The target is an HTH merR-type domain-containing protein from Eubacteriales.

Target sequence: MNREEIILRYQLSEDLLDAYLALGFQENNREDLELWMTLKQIGFDQNEMKTYMLLSKQAERTQGCRLKMLQKQRVKLLDEIHRGQACLDKVDYLKHMLQKERQLG

Starting nanobody, numbered sequentially along the chain: QVQLQESGGGLVQAGGSLRLSCAVSGSNGFFLFRDWYRQAPGKQRELVASLIVEEFIEYADSVKGRFTITRDNAKNTVYLQMNSLKPEDTAVYYCHADEYDPGNPGKSTDYWGQGTQVTVSS

A model of the two together, with the target as the first chain:
Amino acid sequence: MNREEIILRYQLSEDLLDAYLALGFQENNREDLELWMTLKQIGFDQNEMKTYMLLSKQAERTQGCRLKMLQKQRVKLLDEIHRGQACLDKVDYLKHMLQKERQLG
Amino acid sequence: QVQLQESGGGLVQAGGSLRLSCAVSGSNGFFLFRDWYRQAPGKQRELVASLIVEEFIEYADSVKGRFTITRDNAKNTVYLQMNSLKPEDTAVYYCHADEYDPGNPGKSTDYWGQGTQVTVSS
């Protein structure tokens, strides 16, 4: 798989693929590339992605560290969900008010 | 040439304190682990404290709350503050570093110091 195919398949920017390769990981390792993509998708920044990948290669000693990183990210995602729900409530209110407006007109 | 040098060992009475230092020379590389191990006579070497990716800290249960690992990046030095020392802490203490190699990500390059004796008397 060449660089263009990897970028398209894993939805990576040139910069993210270069960061992955600079750590010494290989373009032909599908498990590592899938992990790298997953870390981006869950919202890790580039430093968090690098740290998690390095920890994953020392799996026996780093389960606790990786769990802490994922737990922290889980909290961030839950906060985003709660904010999204609040925004939906506002949209629903405005739709209701618009529907009342159309019925009176 | 990467070299690790321990210092700060010695003889201390039970309940006392010591601070060990581990200076690294010959590298400004990235270390996955900066650790302290110890080995008492007739026993296996055991992990005491670990600084992982310069961020996460882990301790052996036997030293939690009494020992603290810290670092000084300007001096490329890791410290082990040992408080409330007990006779069972008597051992040779070794610093250990595991340097990350981007050319071989699945492999580690391990460095060990020569060790420093800590003796805790009753």

All structures and binding effects are predictions from modelled interfaces, not measurements.

The first nanobody mutant, L32M+F33N+D35G, is predicted to impair binding severely. In the starting design, Leu32 lies against target Gln58, Phe33 covers target Gln58, Arg61 and Thr62, and Asp35 forms a salt bridge with that arginine. The mutant cannot be placed reliably, plausibly because it loses both the aromatic ring and the complementary charge.

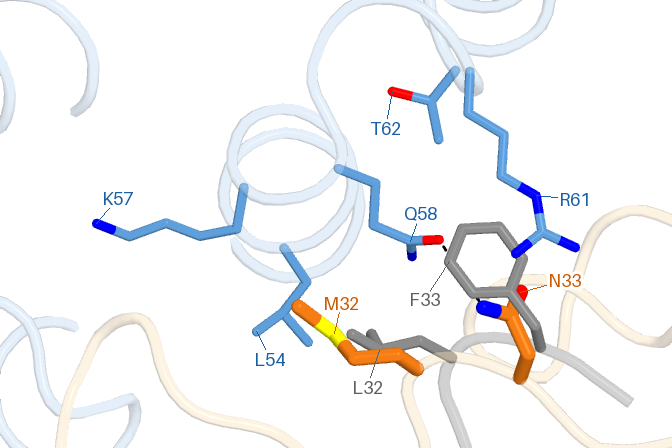
F33N and L32M near target Gln58, Arg61 and Thr62, with old side chains gray, new ones orange and target residues blue. The close-ups each come from a single predicted structure, whose polar contacts are dashed; only those that persist from model to model count as bonds in the text.

With L32I+S50D+P105D, computed binding falls far below that of the start. Binder Ser50 originally hydrogen-bonds to target Arg61, and binder Pro105 rests on target Gly24 and Phe25. Partly burying two new carboxylates may be costly, but no dependable complex emerges to show this.

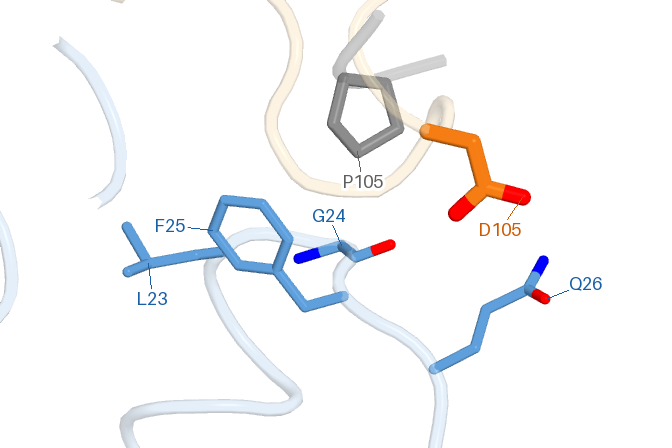
P105D, overlaid on the earlier pose, beside target Gly24 and Phe25.

F33R+V53Y+P102T is strongly disfavored by the calculation, so the start remains the incumbent. The binding geometry is uncertain, but an arginine replacing binder Phe33 could repel target Arg61, and tyrosine may crowd the spot where binder Val53 meets target Leu55.

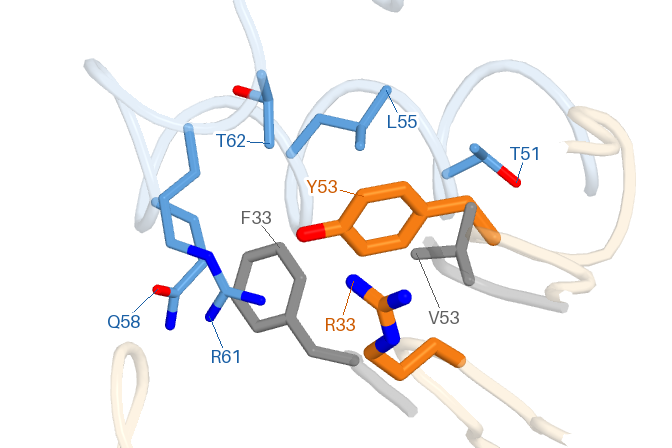
V53Y and F33R with target Leu55, Gln58 and Arg61.

Predicted affinity increases with F30I+L32I, which becomes the incumbent. Binder Ile30 only grazes target Leu54, against which the phenylalanine packed, while binder Ile32 reaches that leucine and retains the contact with target Gln58. The branched side chains may share this hydrophobic surface better, although neither mutation is tested alone.

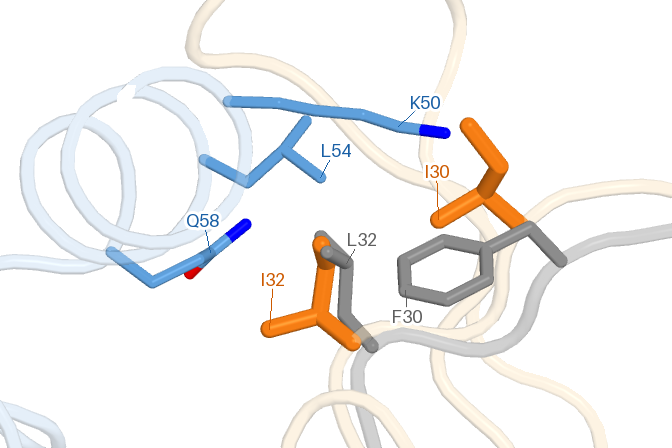
L32I and F30I around target Leu54 and Gln58.

Adding F56W+G106N lowers computed binding. Binder Trp56 keeps the phenylalanine's contacts with target Cys65 and Met69 and extends to target Thr51 and Leu55, while binder position 106 stays marginal. Elsewhere, binder Pro105 loses its packing with target Phe25, and binder Ser108 its hydrogen bond to target Gln58. These losses may outweigh the larger ring's reach.

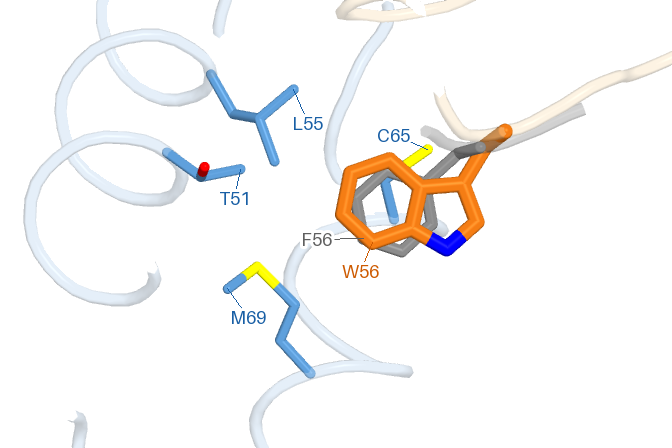
F56W among target Thr51, Leu55, Cys65 and Met69.

D35N+D98K is predicted to impair binding. Neutral Asn35 in the binder gives up the salt bridge to target Arg61, a likely cost, and binder Lys98 is as peripheral to target Gln58 as the aspartate was. Binder Ile32 also loses its packing against target Leu54, and binder Ser108 its hydrogen bond.

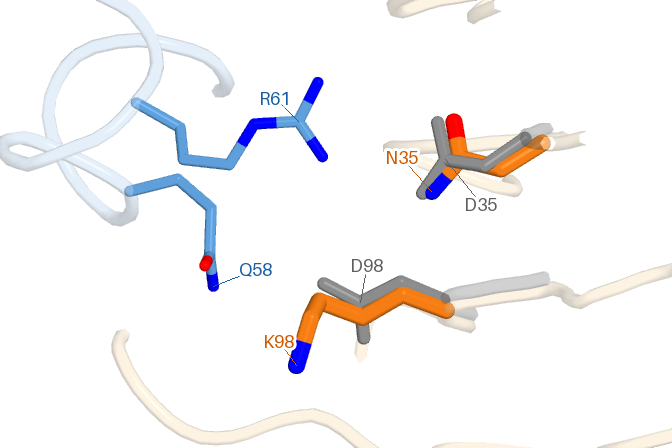
D35N and D98K with target Gln58 and Arg61.

For V53T+P105E, predicted affinity decreases sharply. Both mutations put polar groups at nonpolar contacts, where binder Val53 meets target Leu55 and binder Pro105 meets target Gly24 and Phe25. That mismatch is only a possible cause, since the mutant has no trustworthy modelled arrangement.

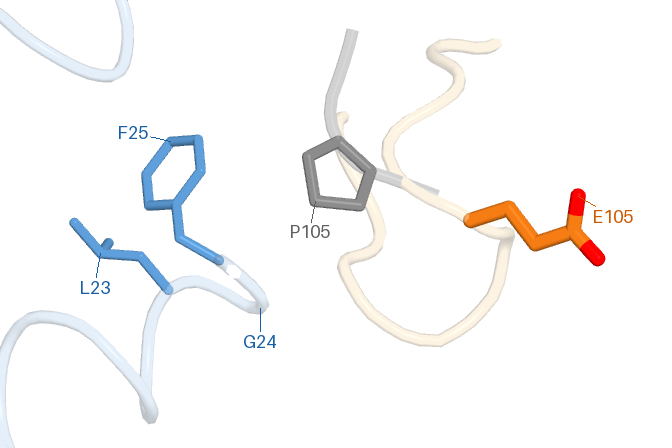
P105E, superimposed on the earlier pose, near target Leu23, Gly24 and Phe25.

The calculation disfavors I30Y+I57T. Binder Tyr30 lacks even the isoleucine's faint contact with target Leu54, and binder Thr57 merely brushes target Lys68. The hydrogen bond from binder Ser108 to target Gln58 again disappears, with little apparent compensation.

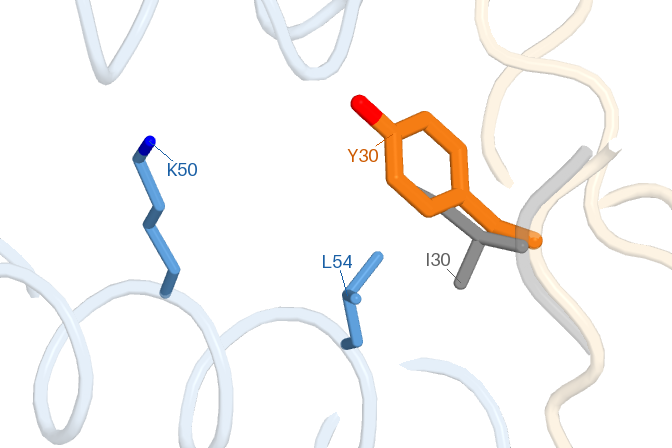
I30Y beside target Lys50 and Leu54.

Computed binding goes up with Y100R+P105G, and both mutations are carried forward. Binder Arg100 preserves the tyrosine's hydrogen bond to the backbone of target Leu23, but lies against target Phe25 instead of Leu23 and Leu54. Binder Gly105 gives up the proline's packing, while binder Pro102 settles onto target Leu23. Arginine offers hydrogen-bond donors on a long aliphatic stem, and glycine may let the CDR3 loop adjust around it.

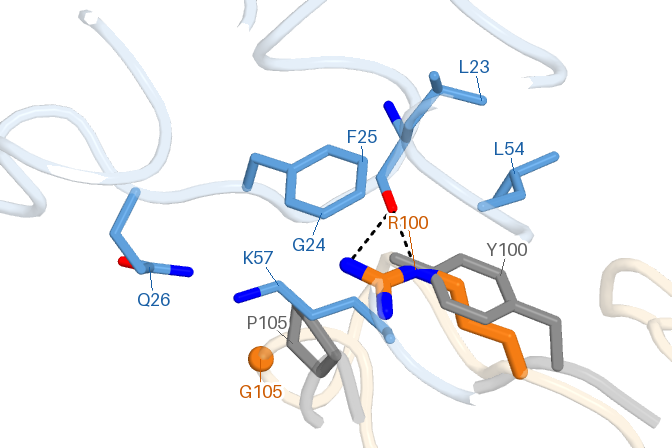
Y100R and P105G with target Leu23, Gly24, Phe25 and Leu54.

E99Q+S108Q leaves predicted affinity essentially unchanged, and the incumbent stands. Binder Gln108 gains a hydrogen bond to target Gln58 as binder Asp98 loses its own, which suggests an even exchange. Binder position 99 has no stable contact either way, and new packing between binder Ile30 and target Leu23 yields no evident net benefit.

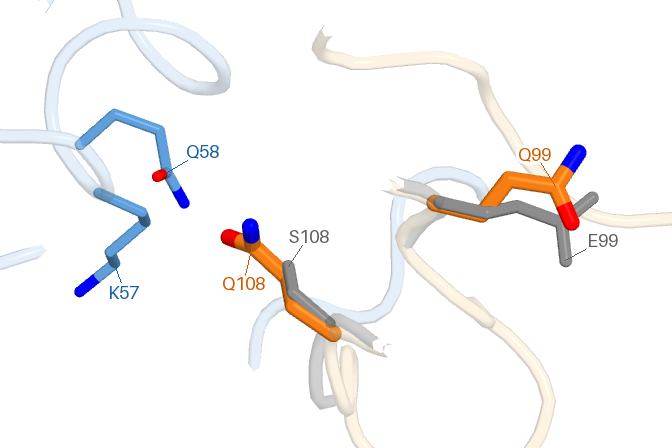
S108Q and E99Q with target Lys57 and Gln58.

I30E+D98E brings a large drop in computed binding. Binder Glu98 still hydrogen-bonds to target Gln58, while binder Glu30 loses the isoleucine's light contacts with target Leu23 and Leu54. Such small changes hardly explain the drop, though a charge may be poorly tolerated near those leucines.

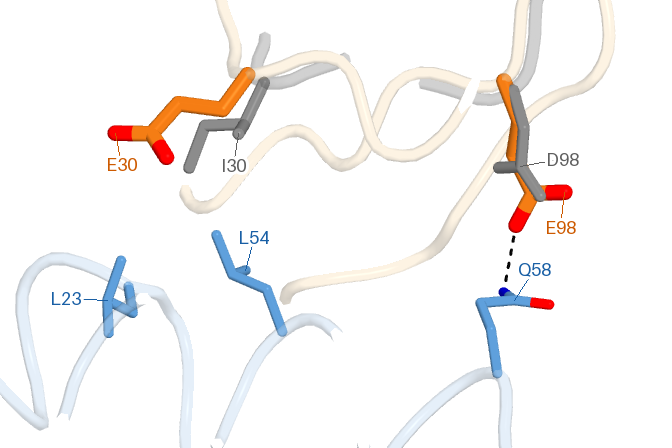
D98E and I30E with target Leu23, Leu54 and Gln58.

V53A+P102Y is predicted to impair binding greatly. Binder Ala53 still touches target Leu55, but binder Tyr102 trades target Leu23 for Phe25, Leu54 and Lys57, hydrogen-bonding to the Leu54 backbone. Binder Arg100 shifts from target Leu23 and Phe25 to Gln58, and binder Gly103 makes a backbone hydrogen bond with target Gly24. The new contacts apparently fail to offset the disturbed loop anchoring, the smaller side chain at binder position 53, or both.

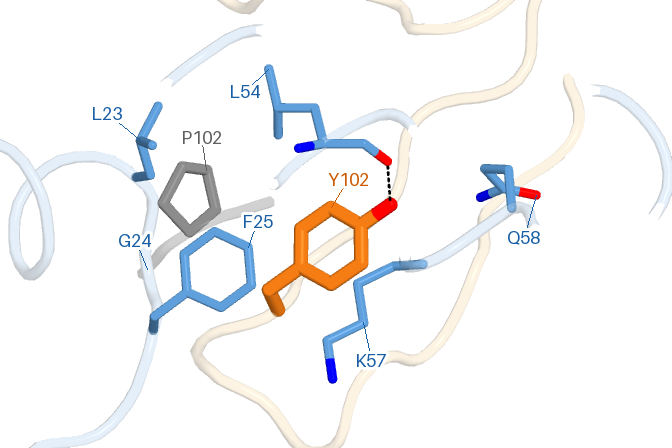
P102Y near target Leu23, Phe25, Leu54 and Lys57, with the old binder overlaid on the new pose.

The calculation favors R34K+D98L+S108Q, making it the incumbent. Binder Leu98 replaces a hydrogen bond to target Gln58 with packing, binder Gln108 only skims target Lys57 and Gln58, and binder position 34 still makes no lasting contact. Since S108Q also appears in a neutral mutant, the leucine is a plausible contributor, but its effect is not isolated.

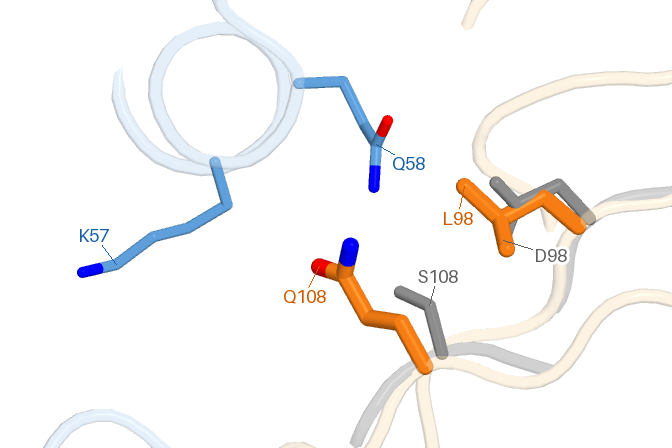
D98L and S108Q beside target Lys57 and Gln58.

With E58V+L98W, computed binding goes down steeply, and no credible complex is obtained. Tryptophan may be too bulky where binder Leu98 fits against target Gln58. Replacing binder Glu58 also removes a negative charge at the fringe of target Arg61.

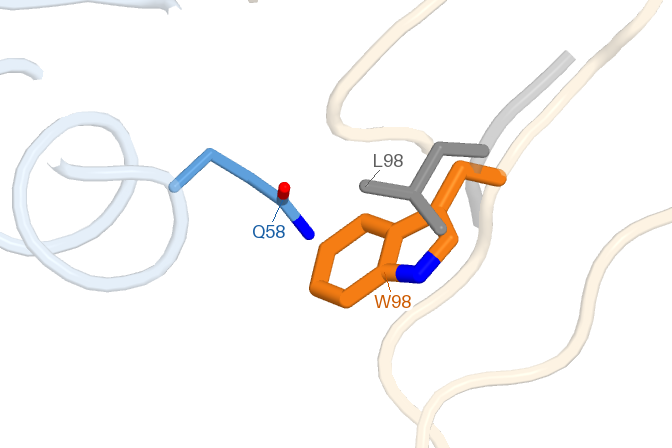
L98W next to target Gln58.

V53L+D110N makes little difference to predicted affinity and is not retained. Binder Leu53 keeps the valine's contact with target Leu55 and adds target Thr51 and Leu54, while binder position 110 stays off the interface. A slightly larger aliphatic residue thus seems tolerated here, without clear advantage.

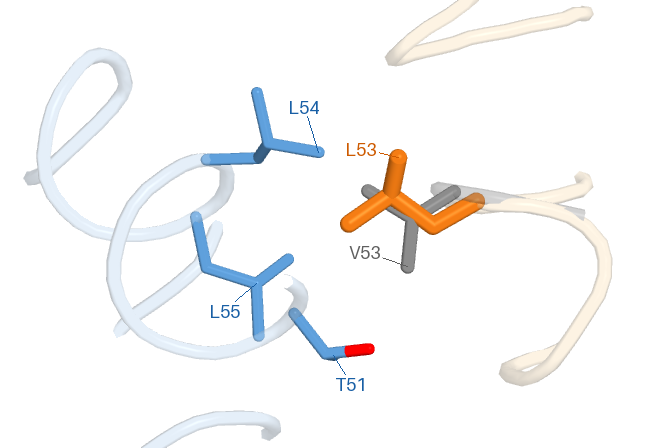
V53L among target Thr51, Leu54 and Leu55.

Predicted affinity decreases with R100F+Q108Y. Binder Phe100 contacts target Leu23 and Leu54 instead of Phe25, binder Tyr108 lies against target Lys57 and Gln58, and binder Val53 and Phe56 gain packing too. Unlike tyrosine or arginine, however, a phenylalanine side chain cannot hydrogen-bond to the target's Leu23 backbone, and this loss may outweigh the added contacts.

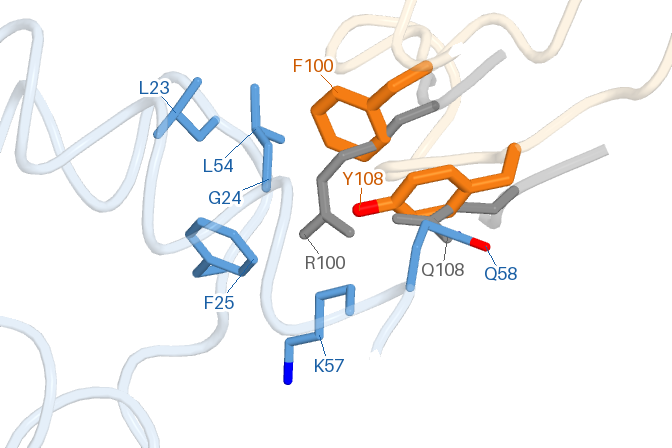
R100F and Q108Y with target Leu23, Phe25, Leu54, Lys57 and Gln58.

S50F+E55D+G105F is heavily disfavored by the calculation. Phenylalanine at binder position 50 removes the hydroxyl that bonds to target Arg61 and could crowd that residue, whereas binder Glu55 and Gly105 have only glancing contacts to lose. Without a reliable structure for the mutant, the cause remains uncertain.

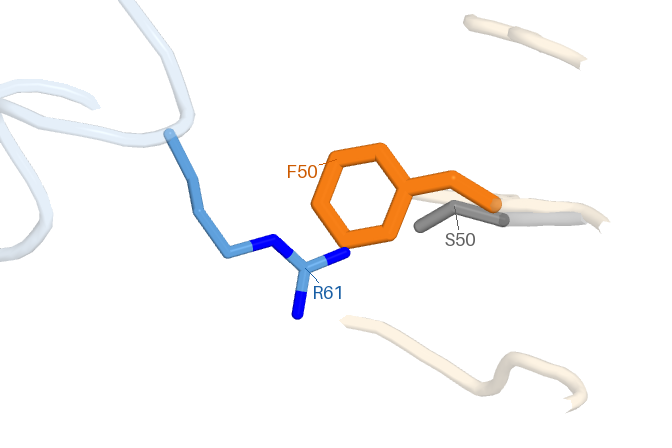
S50F, overlaid on the earlier pose, beside target Arg61.

The best design overall is F30I+L32I+R34K+D98L+Y100R+P105G+S108Q. Its predicted binding is far better than that of the start, and its interface is modelled with confidence.

Final sequence: QVQLQESGGGLVQAGGSLRLSCAVSGSNGIFIFKDWYRQAPGKQRELVASLIVEEFIEYADSVKGRFTITRDNAKNTVYLQMNSLKPEDTAVYYCHALERDPGNGGKQTDYWGQGTQVTVSS

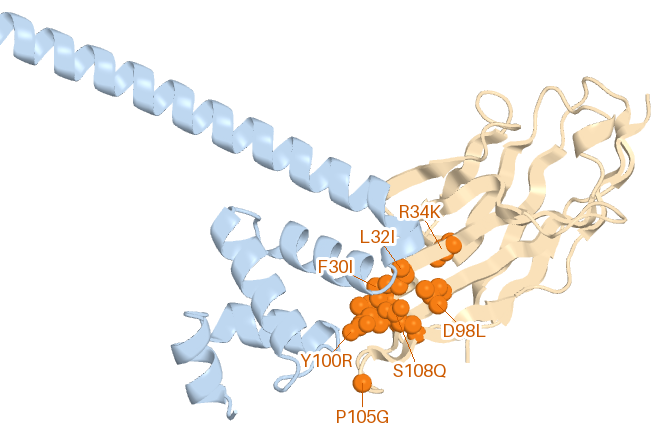
The final complex, with the target pale blue, the binder pale orange and side chains that differ from the start as orange spheres.

The predictions favor a binder that surrounds target Arg61 with an acidic Asp35, a small hydrogen-bonding Ser50 and an aromatic Phe33. Around this center they favor nonpolar packing: binder Ile30 and Ile32 on target Leu54, valine or leucine at binder position 53 on target Leu55, binder Ile52 and Phe56 on the target's Cys65 and Met69 patch, and binder Leu98 on target Gln58. At target Leu23, the preferred arrangement is a donor to the backbone, supplied by binder Arg100, with binder Pro102 packed alongside and glycine at position 105.

The calculations argue against removing the partners of target Arg61, placing acids at binder positions 30 or 105, and introducing large aromatics at positions 50, 53, 98 or 102, although each caution rests on combined mutations. Extra contacts alone do not reliably raise predicted affinity, particularly when an existing hydrogen bond is lost in exchange.